Researcher: The target is the intracellular proteinase inhibitor BsuPI domain-containing protein from Bacteroidota, possibly just one domain of it: MSNESLNIKLLVSSDTLKLSEVADFMIGLNVTNESDSPVYFNISETELYVNDKKNIAWDLAVQNGTIINLKVQPGKSKTVQWPLGDALFEQTGNIRVELRWKETVQRKEITVSK

The starting design is a 93-residue minibinder: GLVLLNGSLGMAVYEKKKYFFRAAYLLISDSDDPDYYEYHISLDIFEIKNGKLILVKTIDEKEKVPKKDKKLIRKLQRGFKKVVVIKIKKFLQ

Modelled complex:
Amino acid sequence: MSNESLNIKLLVSSDTLKLSEVADFMIGLNVTNESDSPVYFNISETELYVNDKKNIAWDLAVQNGTIINLKVQPGKSKTVQWPLGDALFEQTGNIRVELRWKETVQRKEITVSK
Amino acid sequence: GLVLLNGSLGMAVYEKKKYFFRAAYLLISDSDDPDYYEYHISLDIFEIKNGKLILVKTIDEKEKVPKKDKKLIRKLQRGFKKVVVIKIKKFLQ
């Protein structure tokens, strides 16, 4: 019902970056309310996995008191983004990033080079 | 003492209580206001009880900034850590 009325998308600022640029990398989500009434989104219910390991920096970010119970008006969307690249990328390679919320899973692959 | 790890995390012990600090620079946008971000410097203060983090307080400062003003956004981001340190010190007084 209300879960099916919310469309959650993983957002990243780039799918490629150099290791020296990780401090500028933004990651977050877009939530769109596809229903005809206001919906509150509990962002703390989301989890982020980086190479199949649950990311602790994301867990702390989503417990942020500013964004708990994000209100989204009918037909509208909100985006929340953080500069978490330092906490996500410590080495080069193809890094899998996965956002999970209830039954929704969103995946992106980030290529990190020297 | 205060330890800031990986940009925005910190811990402190004050009056025999353990506090954990989570500071965030974050950008919020709304589809009704597509040309602007709400820029936030947000400080969550947790107390550690029975091995769990309990949110005690959130201190948030926000400013509306044009999305196209990349210089202002970077300036605010560079100042983020200094603002956080001041707010933590004020809380611990």

How does it sit?

Modeller: Every structure and every effect on binding here comes from computational prediction, not measurement. The binder's third strand pairs with a target strand, with L27, S29 and S31 making backbone hydrogen bonds to target Q81, T79 and S77. Binder D30 and D32 form salt bridges with target K78 and K76, while the binder's fourth and fifth strands meet the target's N64–T66 loop.

Researcher: What happens with binder substitutions D44→S and D60→L?

Modeller: D44, in strand four, hydrogen-bonds to the backbone of target G65, and D60, in strand five, rests against target T66. Predicted affinity is lower, so the starting design remains the current lead. L60 still meets T66, but binder H40 leaves it, and S44 has no stable partner. Serine may be too short to replace the aspartate's bond.

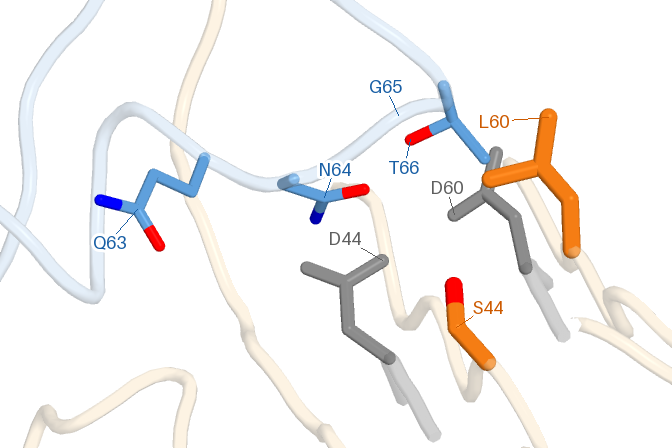
D60→L and D44→S near target G65 and T66, with old side chains gray, new ones orange and target residues blue. Each close-up shows one of several predicted models, with close polar atoms joined by dashes; the description keeps to bonds found in a majority of the models.

Researcher: And Y25→Q with L27→I, in strand three?

Modeller: Y25 lies against target P83, and L27 against target M26. The modelled interface improves greatly, making this the current lead. Both contacts survive, I27 adds packing against target Q81, and binder G7 and R22 gain hydrogen bonds to target D86 and Q63. Isoleucine's preference for strands may help, or the slimmer glutamine may let the binder settle closer; this step cannot separate them.

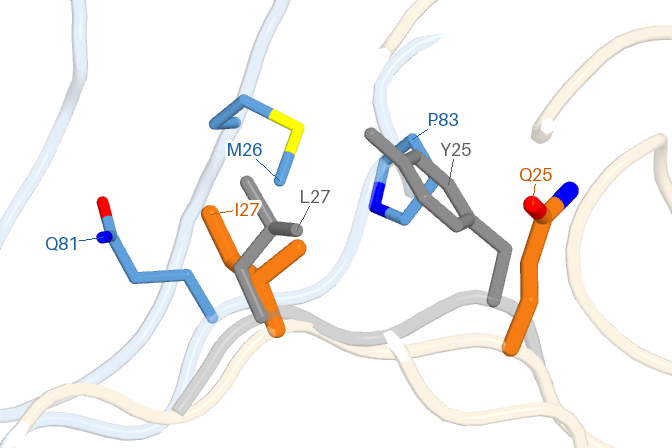
L27→I and Y25→Q beside target M26, Q81 and P83.

Researcher: What about N6→Q, S8→N, R22→H and R74→K?

Modeller: Near the binder's N-terminus, N6 touches target A87 and S8 target P83. R22 in strand three bonds to target Q63, and R74 in the helix pairs with target D24. Predicted affinity is about the same, and the current lead stays. Q6 and N8 disengage, K74 only grazes D24, and H22 moves to target L60. A new hydrogen bond from binder D60 to target T66 may offset some losses.

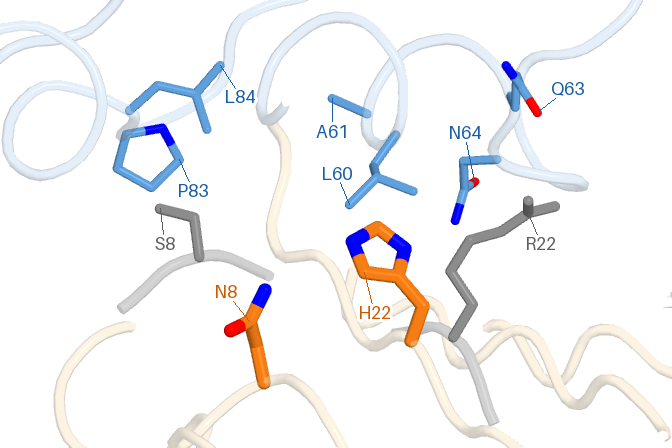
R22→H and S8→N with target L60, Q63 and P83.

Researcher: How do G7→E, M11→F, L26→N and R74→K fare?

Modeller: G7's backbone bonds to target D86, M11 in strand two touches target L60, L26 in strand three lies against target I67 and W82, and R74 pairs with target D24. The calculation strongly disfavors this set. K74 keeps the salt bridge and N26 hydrogen-bonds to W82, but E7 and F11 lose hold. Their extra bulk may fit poorly there.

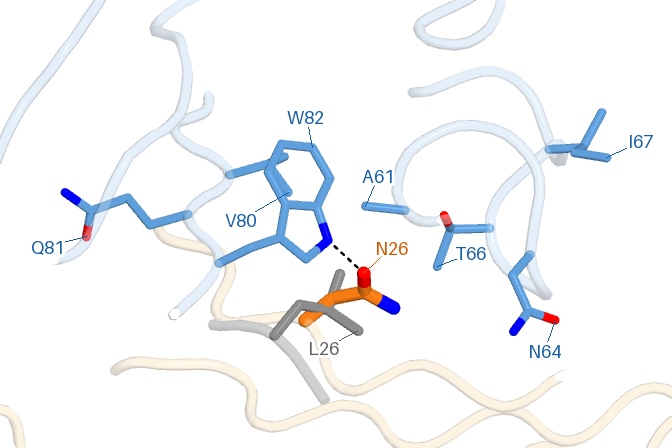
L26→N among target I67, V80 and W82.

Researcher: Suppose the substitutions are S8→D, L26→A, S42→N and D44→K.

Modeller: S8 touches target P83, and L26 target I67 and W82, while S42 and D44 in strand four hydrogen-bond to the target's N64–T66 loop. Predicted affinity is much lower. D8 disengages, A26 keeps only W82, and neither N42 nor K44 bonds to the loop. Losing those short polar anchors is one plausible cause.

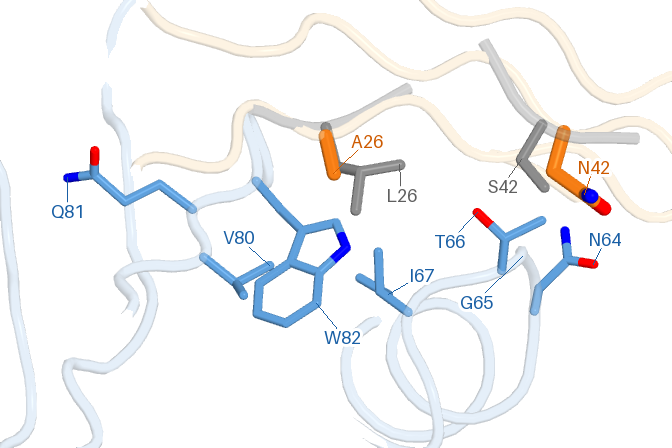
L26→A and S42→N near target N64, G65, T66 and W82.

Researcher: What of L9→I, R22→Y, T58→S and D60→N?

Modeller: Loop residue L9 nestles among target A57, L60, A61 and L84, and R22 bonds to target Q63. In strand five, T58 and D60 touch target G65 and T66. These changes are expected to reduce affinity. Y22 bonds to the backbone of target L60 and A61, but I9 retains only L60, and S58 and N60 largely withdraw. The thinner packing probably outweighs the new bonds.

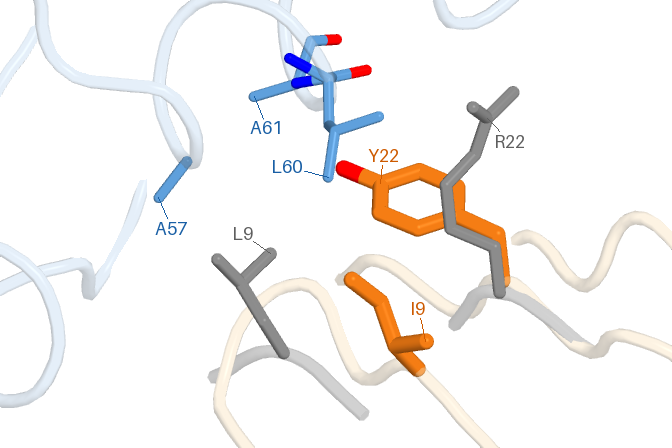
L9→I and R22→Y by target A57, L60 and A61, with the old binder laid onto the new pose.

Researcher: And L9→F, S29→G, D44→K and D60→N?

Modeller: L9 occupies that nonpolar patch, S29 bonds to target T79, and D44 and D60 meet target G65 and T66. The modelled interface deteriorates. G29 preserves the backbone pairing, but F9 finds no lasting contact, and K44 and N60 only skim the loop. Phenylalanine may not fit, and glycine may loosen the strand.

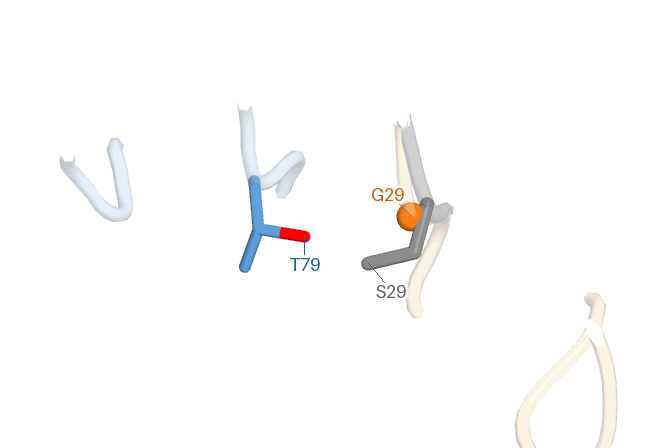
S29→G opposite target T79.

Researcher: What does I27→R with S42→N do?

Modeller: I27 sits against target M26 and Q81, and S42 bonds to target N64 and T66. The pair is expected to reduce affinity sharply. R27 keeps its neighbors and adds a bond to Q81, but N42 merely touches N64, and the binder shifts. Asparagine again fails to reproduce serine's bonds, suggesting that this site has strict geometry.

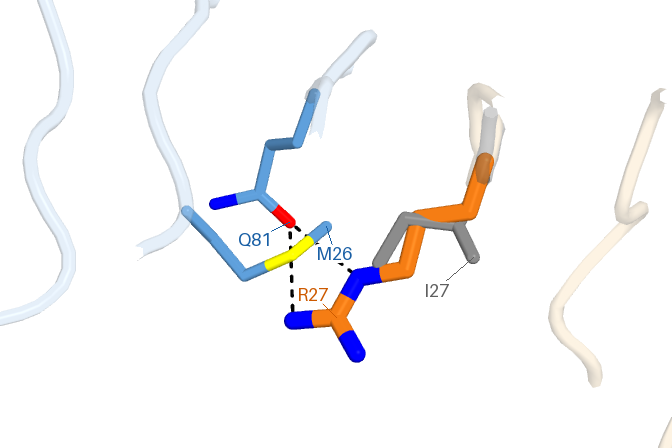
I27→R beside target M26 and Q81.

Researcher: How about L26→E and S29→I?

Modeller: L26 contacts target I67 and W82, and S29 bonds to target T79. This step is heavily disfavored by the calculation. No reliable binding arrangement emerges, so contacts cannot explain it. A carboxylate near nonpolar residues could be costly, as could losing serine's hydroxyl.

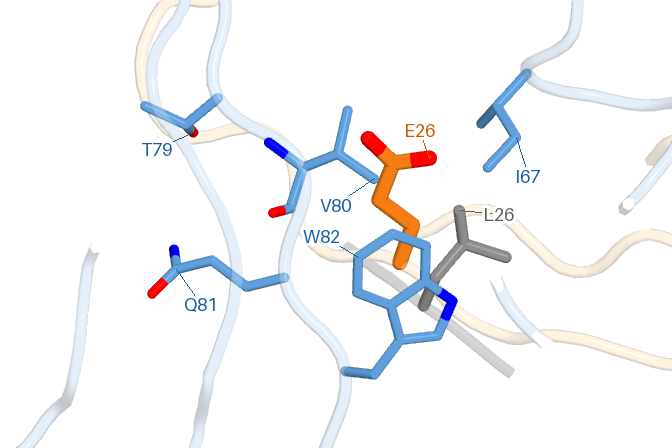
L26→E near target I67, V80 and W82, with the variant laid onto the earlier design's pose.

Researcher: And D44→S with Q77→S?

Modeller: D44 bonds to target G65, while Q77 in the helix only brushes target M26 and P83. Predicted affinity is lower. S44 loses the bond and binder T58 leaves G65, although binder R78 gains a salt bridge to target D24. S77 remains marginal, so the loss at position 44 seems the likelier cause.

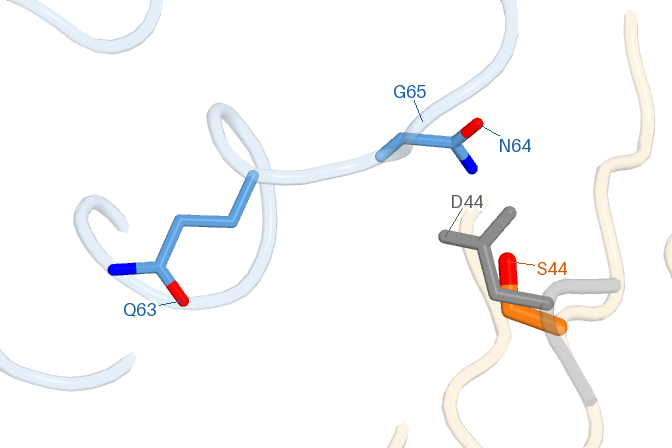
D44→S by target Q63, N64 and G65.

Researcher: What follows from L26→R and D32→K?

Modeller: L26 meets target I67 and W82, and loop residue D32 pairs with target K76. Predicted affinity is essentially unchanged, so the current lead stands. R26 lies along target I67, V80 and W82 and bonds to target N64, while the salt bridges to target K76 and K78 disappear. Arginine's long nonpolar stem and polar tip may compensate for them.

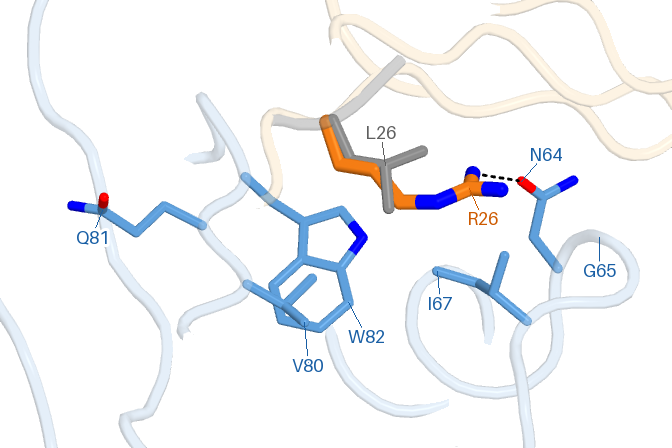
L26→R among target N64, I67, V80 and W82.

Researcher: Consider L9→Q with I27→L.

Modeller: L9 contacts target A57, L60, A61 and L84, and I27 target M26 and Q81. The pair is expected to enhance affinity and becomes the current lead. Q9 still touches target L60 and hydrogen-bonds to the backbone of A57, the restored L27 keeps M26, and binder S8 reaches target W82. Glutamine's bond may explain the gain, and isoleucine at 27 appears dispensable.

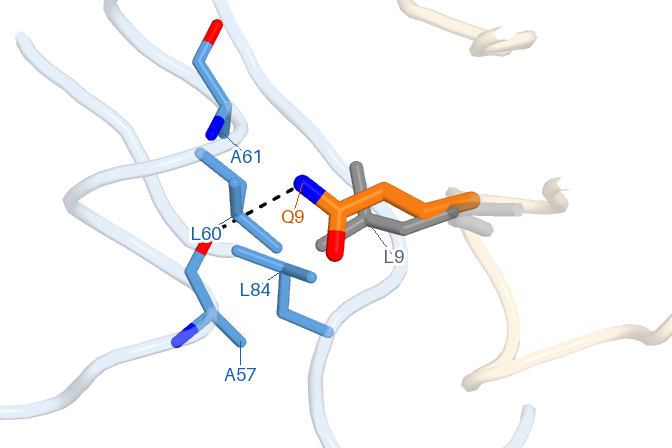
L9→Q with target A57, L60, A61 and L84.

Researcher: From there, what about Q9→M and L26→A?

Modeller: Q9 engages target A57 and L60, and L26 now rests on target W82 alone. The calculation disfavors this step. A26 keeps W82, but M9 disengages, and nearby binder N6, G7 and S8 lose contacts. Methionine cannot supply glutamine's hydrogen bond, which may unsettle that segment.

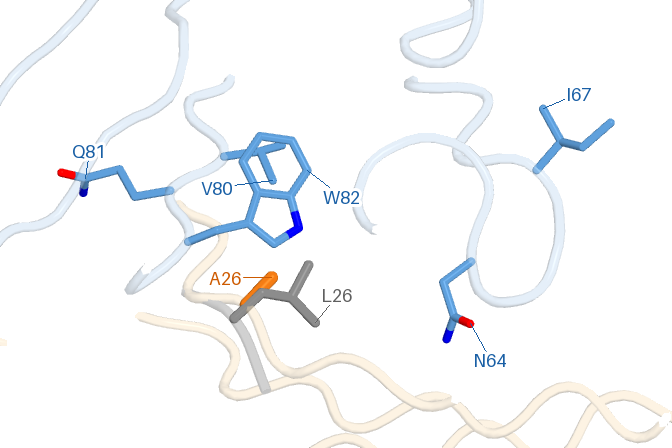
L26→A near target I67, V80 and W82.

Researcher: And K16→S, L26→A, H40→N and E63→K?

Modeller: L26 touches target W82, and H40 in strand four target T66. K16, in a loop, and E63, in strand five, have no regular target partner. Predicted affinity is higher, and all four enter the current lead. A26 keeps W82, while the other new residues stay off the target. Binder Q9 now touches target P83 and bonds through its backbone to target D86, and binder G10 pairs with P83's backbone. That rearrangement may outweigh lost contacts at binder positions 6 to 8, but no single substitution can be credited.

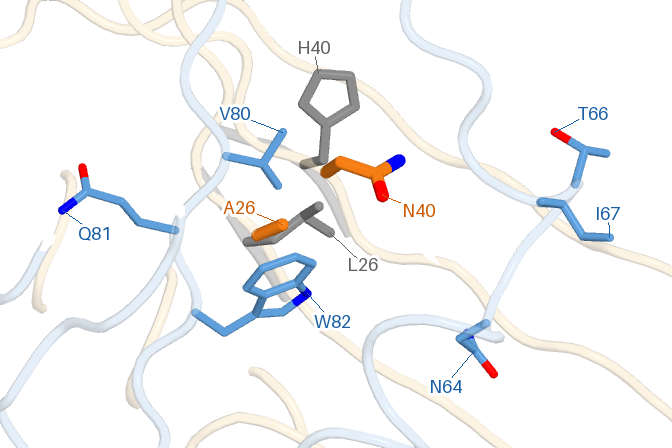
L26→A and H40→N near target T66, I67 and W82.

Researcher: What do G10→E, Q25→Y, I28→V and S29→Y give?

Modeller: Loop residue G10 and Q25 both meet target P83, I28 touches target V80, and S29 pairs with target T79. The modelled interface deteriorates markedly. The strand contacts persist, but E10 lies against target P83 and L84 without the backbone bond, and binder Q9 loses its partners. The loop may need glycine's flexibility, though the added tyrosines could also matter.

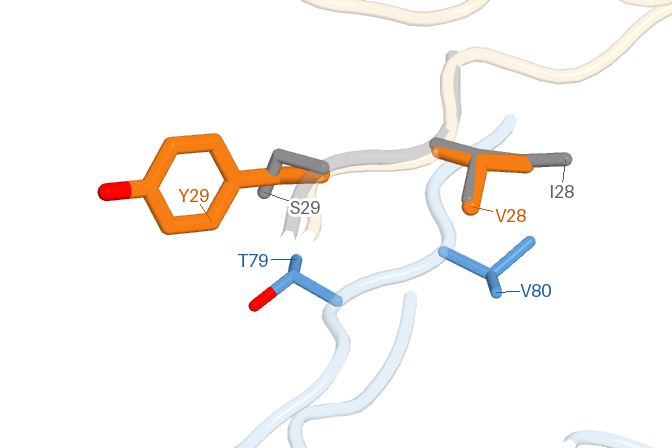
S29→Y and I28→V opposite target T79 and V80.

Researcher: How does I28→E with R74→W compare?

Modeller: I28 touches target V80, and R74 forms a salt bridge with target D24. The calculation shows no real preference, and the current lead is kept. E28 reaches both target I67 and V80, presumably through its nonpolar stem, while W74 hardly meets D24. The added packing may balance the lost bridge.

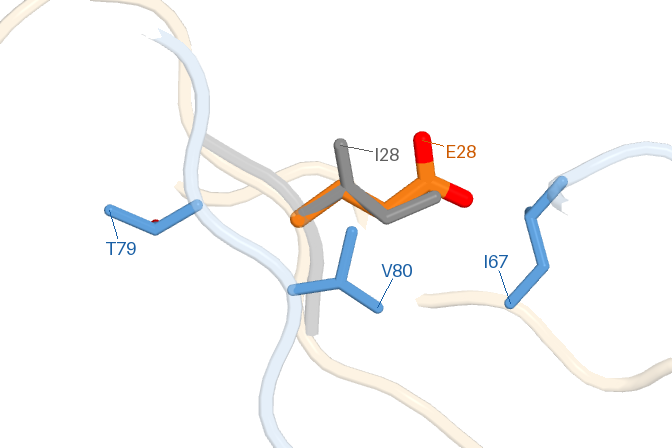
I28→E beside target I67, T79 and V80.

Researcher: And S42→T with L43→E, in strand four?

Modeller: S42 hydrogen-bonds to target N64 through backbone and side chain, while L43 just brushes it. Predicted affinity is far lower. The binder has no dependable placement, so any reason is tentative: threonine's methyl may crowd the target loop, or glutamate may disturb the binder's own fold.

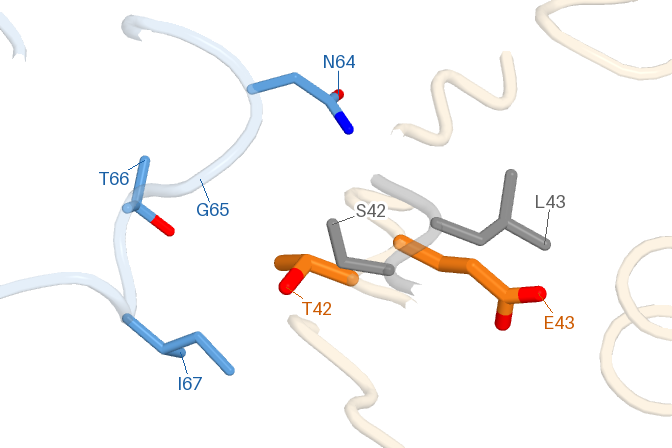
S42→T and L43→E near target N64, G65, T66 and I67.

Researcher: Which design comes out best overall?

Modeller: The one carrying L9→Q, K16→S, Y25→Q, L26→A, H40→N and E63→K, whose modelled interface is confident and whose predicted affinity is far higher than the starting design's: GLVLLNGSQGMAVYESKKYFFRAAQALISDSDDPDYYEYNISLDIFEIKNGKLILVKTIDEKKKVPKKDKKLIRKLQRGFKKVVVIKIKKFLQ

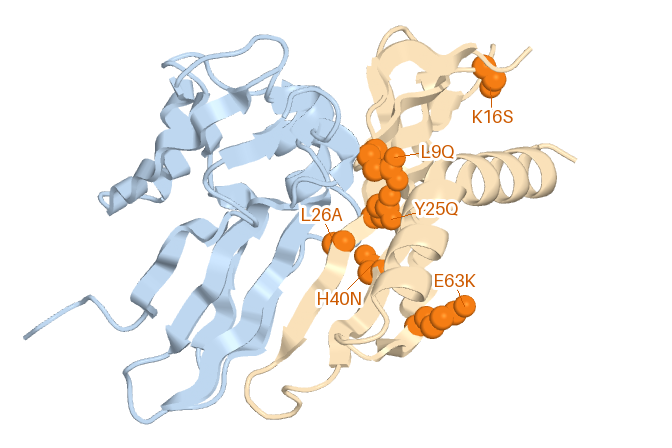
The whole final complex, with the target pale blue, the binder pale orange and side chains that differ from the start as orange spheres.

Researcher: So what does this target want from a binder?

Modeller: The predictions favor a strand paired with target S77 to Q81, with leucine or isoleucine at binder position 27 against target M26 and glutamine at 25 against target P83. They also favor Q9 and G10 in the binder loop beside P83, and the short, polar S42 and D44 bonding to target N64 and G65. Binder M11 covers the nonpolar patch around target L60, and R22 bonds to target Q63 and N64. Acidic residues at binder 30 and 32 and arginines at 74 and 78 complement the target's charges, although some of those bridges appear replaceable.

Binder position 26 depends on context: leucine, alanine and arginine can each lie against target W82, whereas asparagine and glutamate appear only in strongly disfavored designs. The predictions argue against replacing S42, D44, S29 or G10, and against isoleucine, phenylalanine or methionine at 9. Because the substitutions come in groups, each of these preferences remains an inference.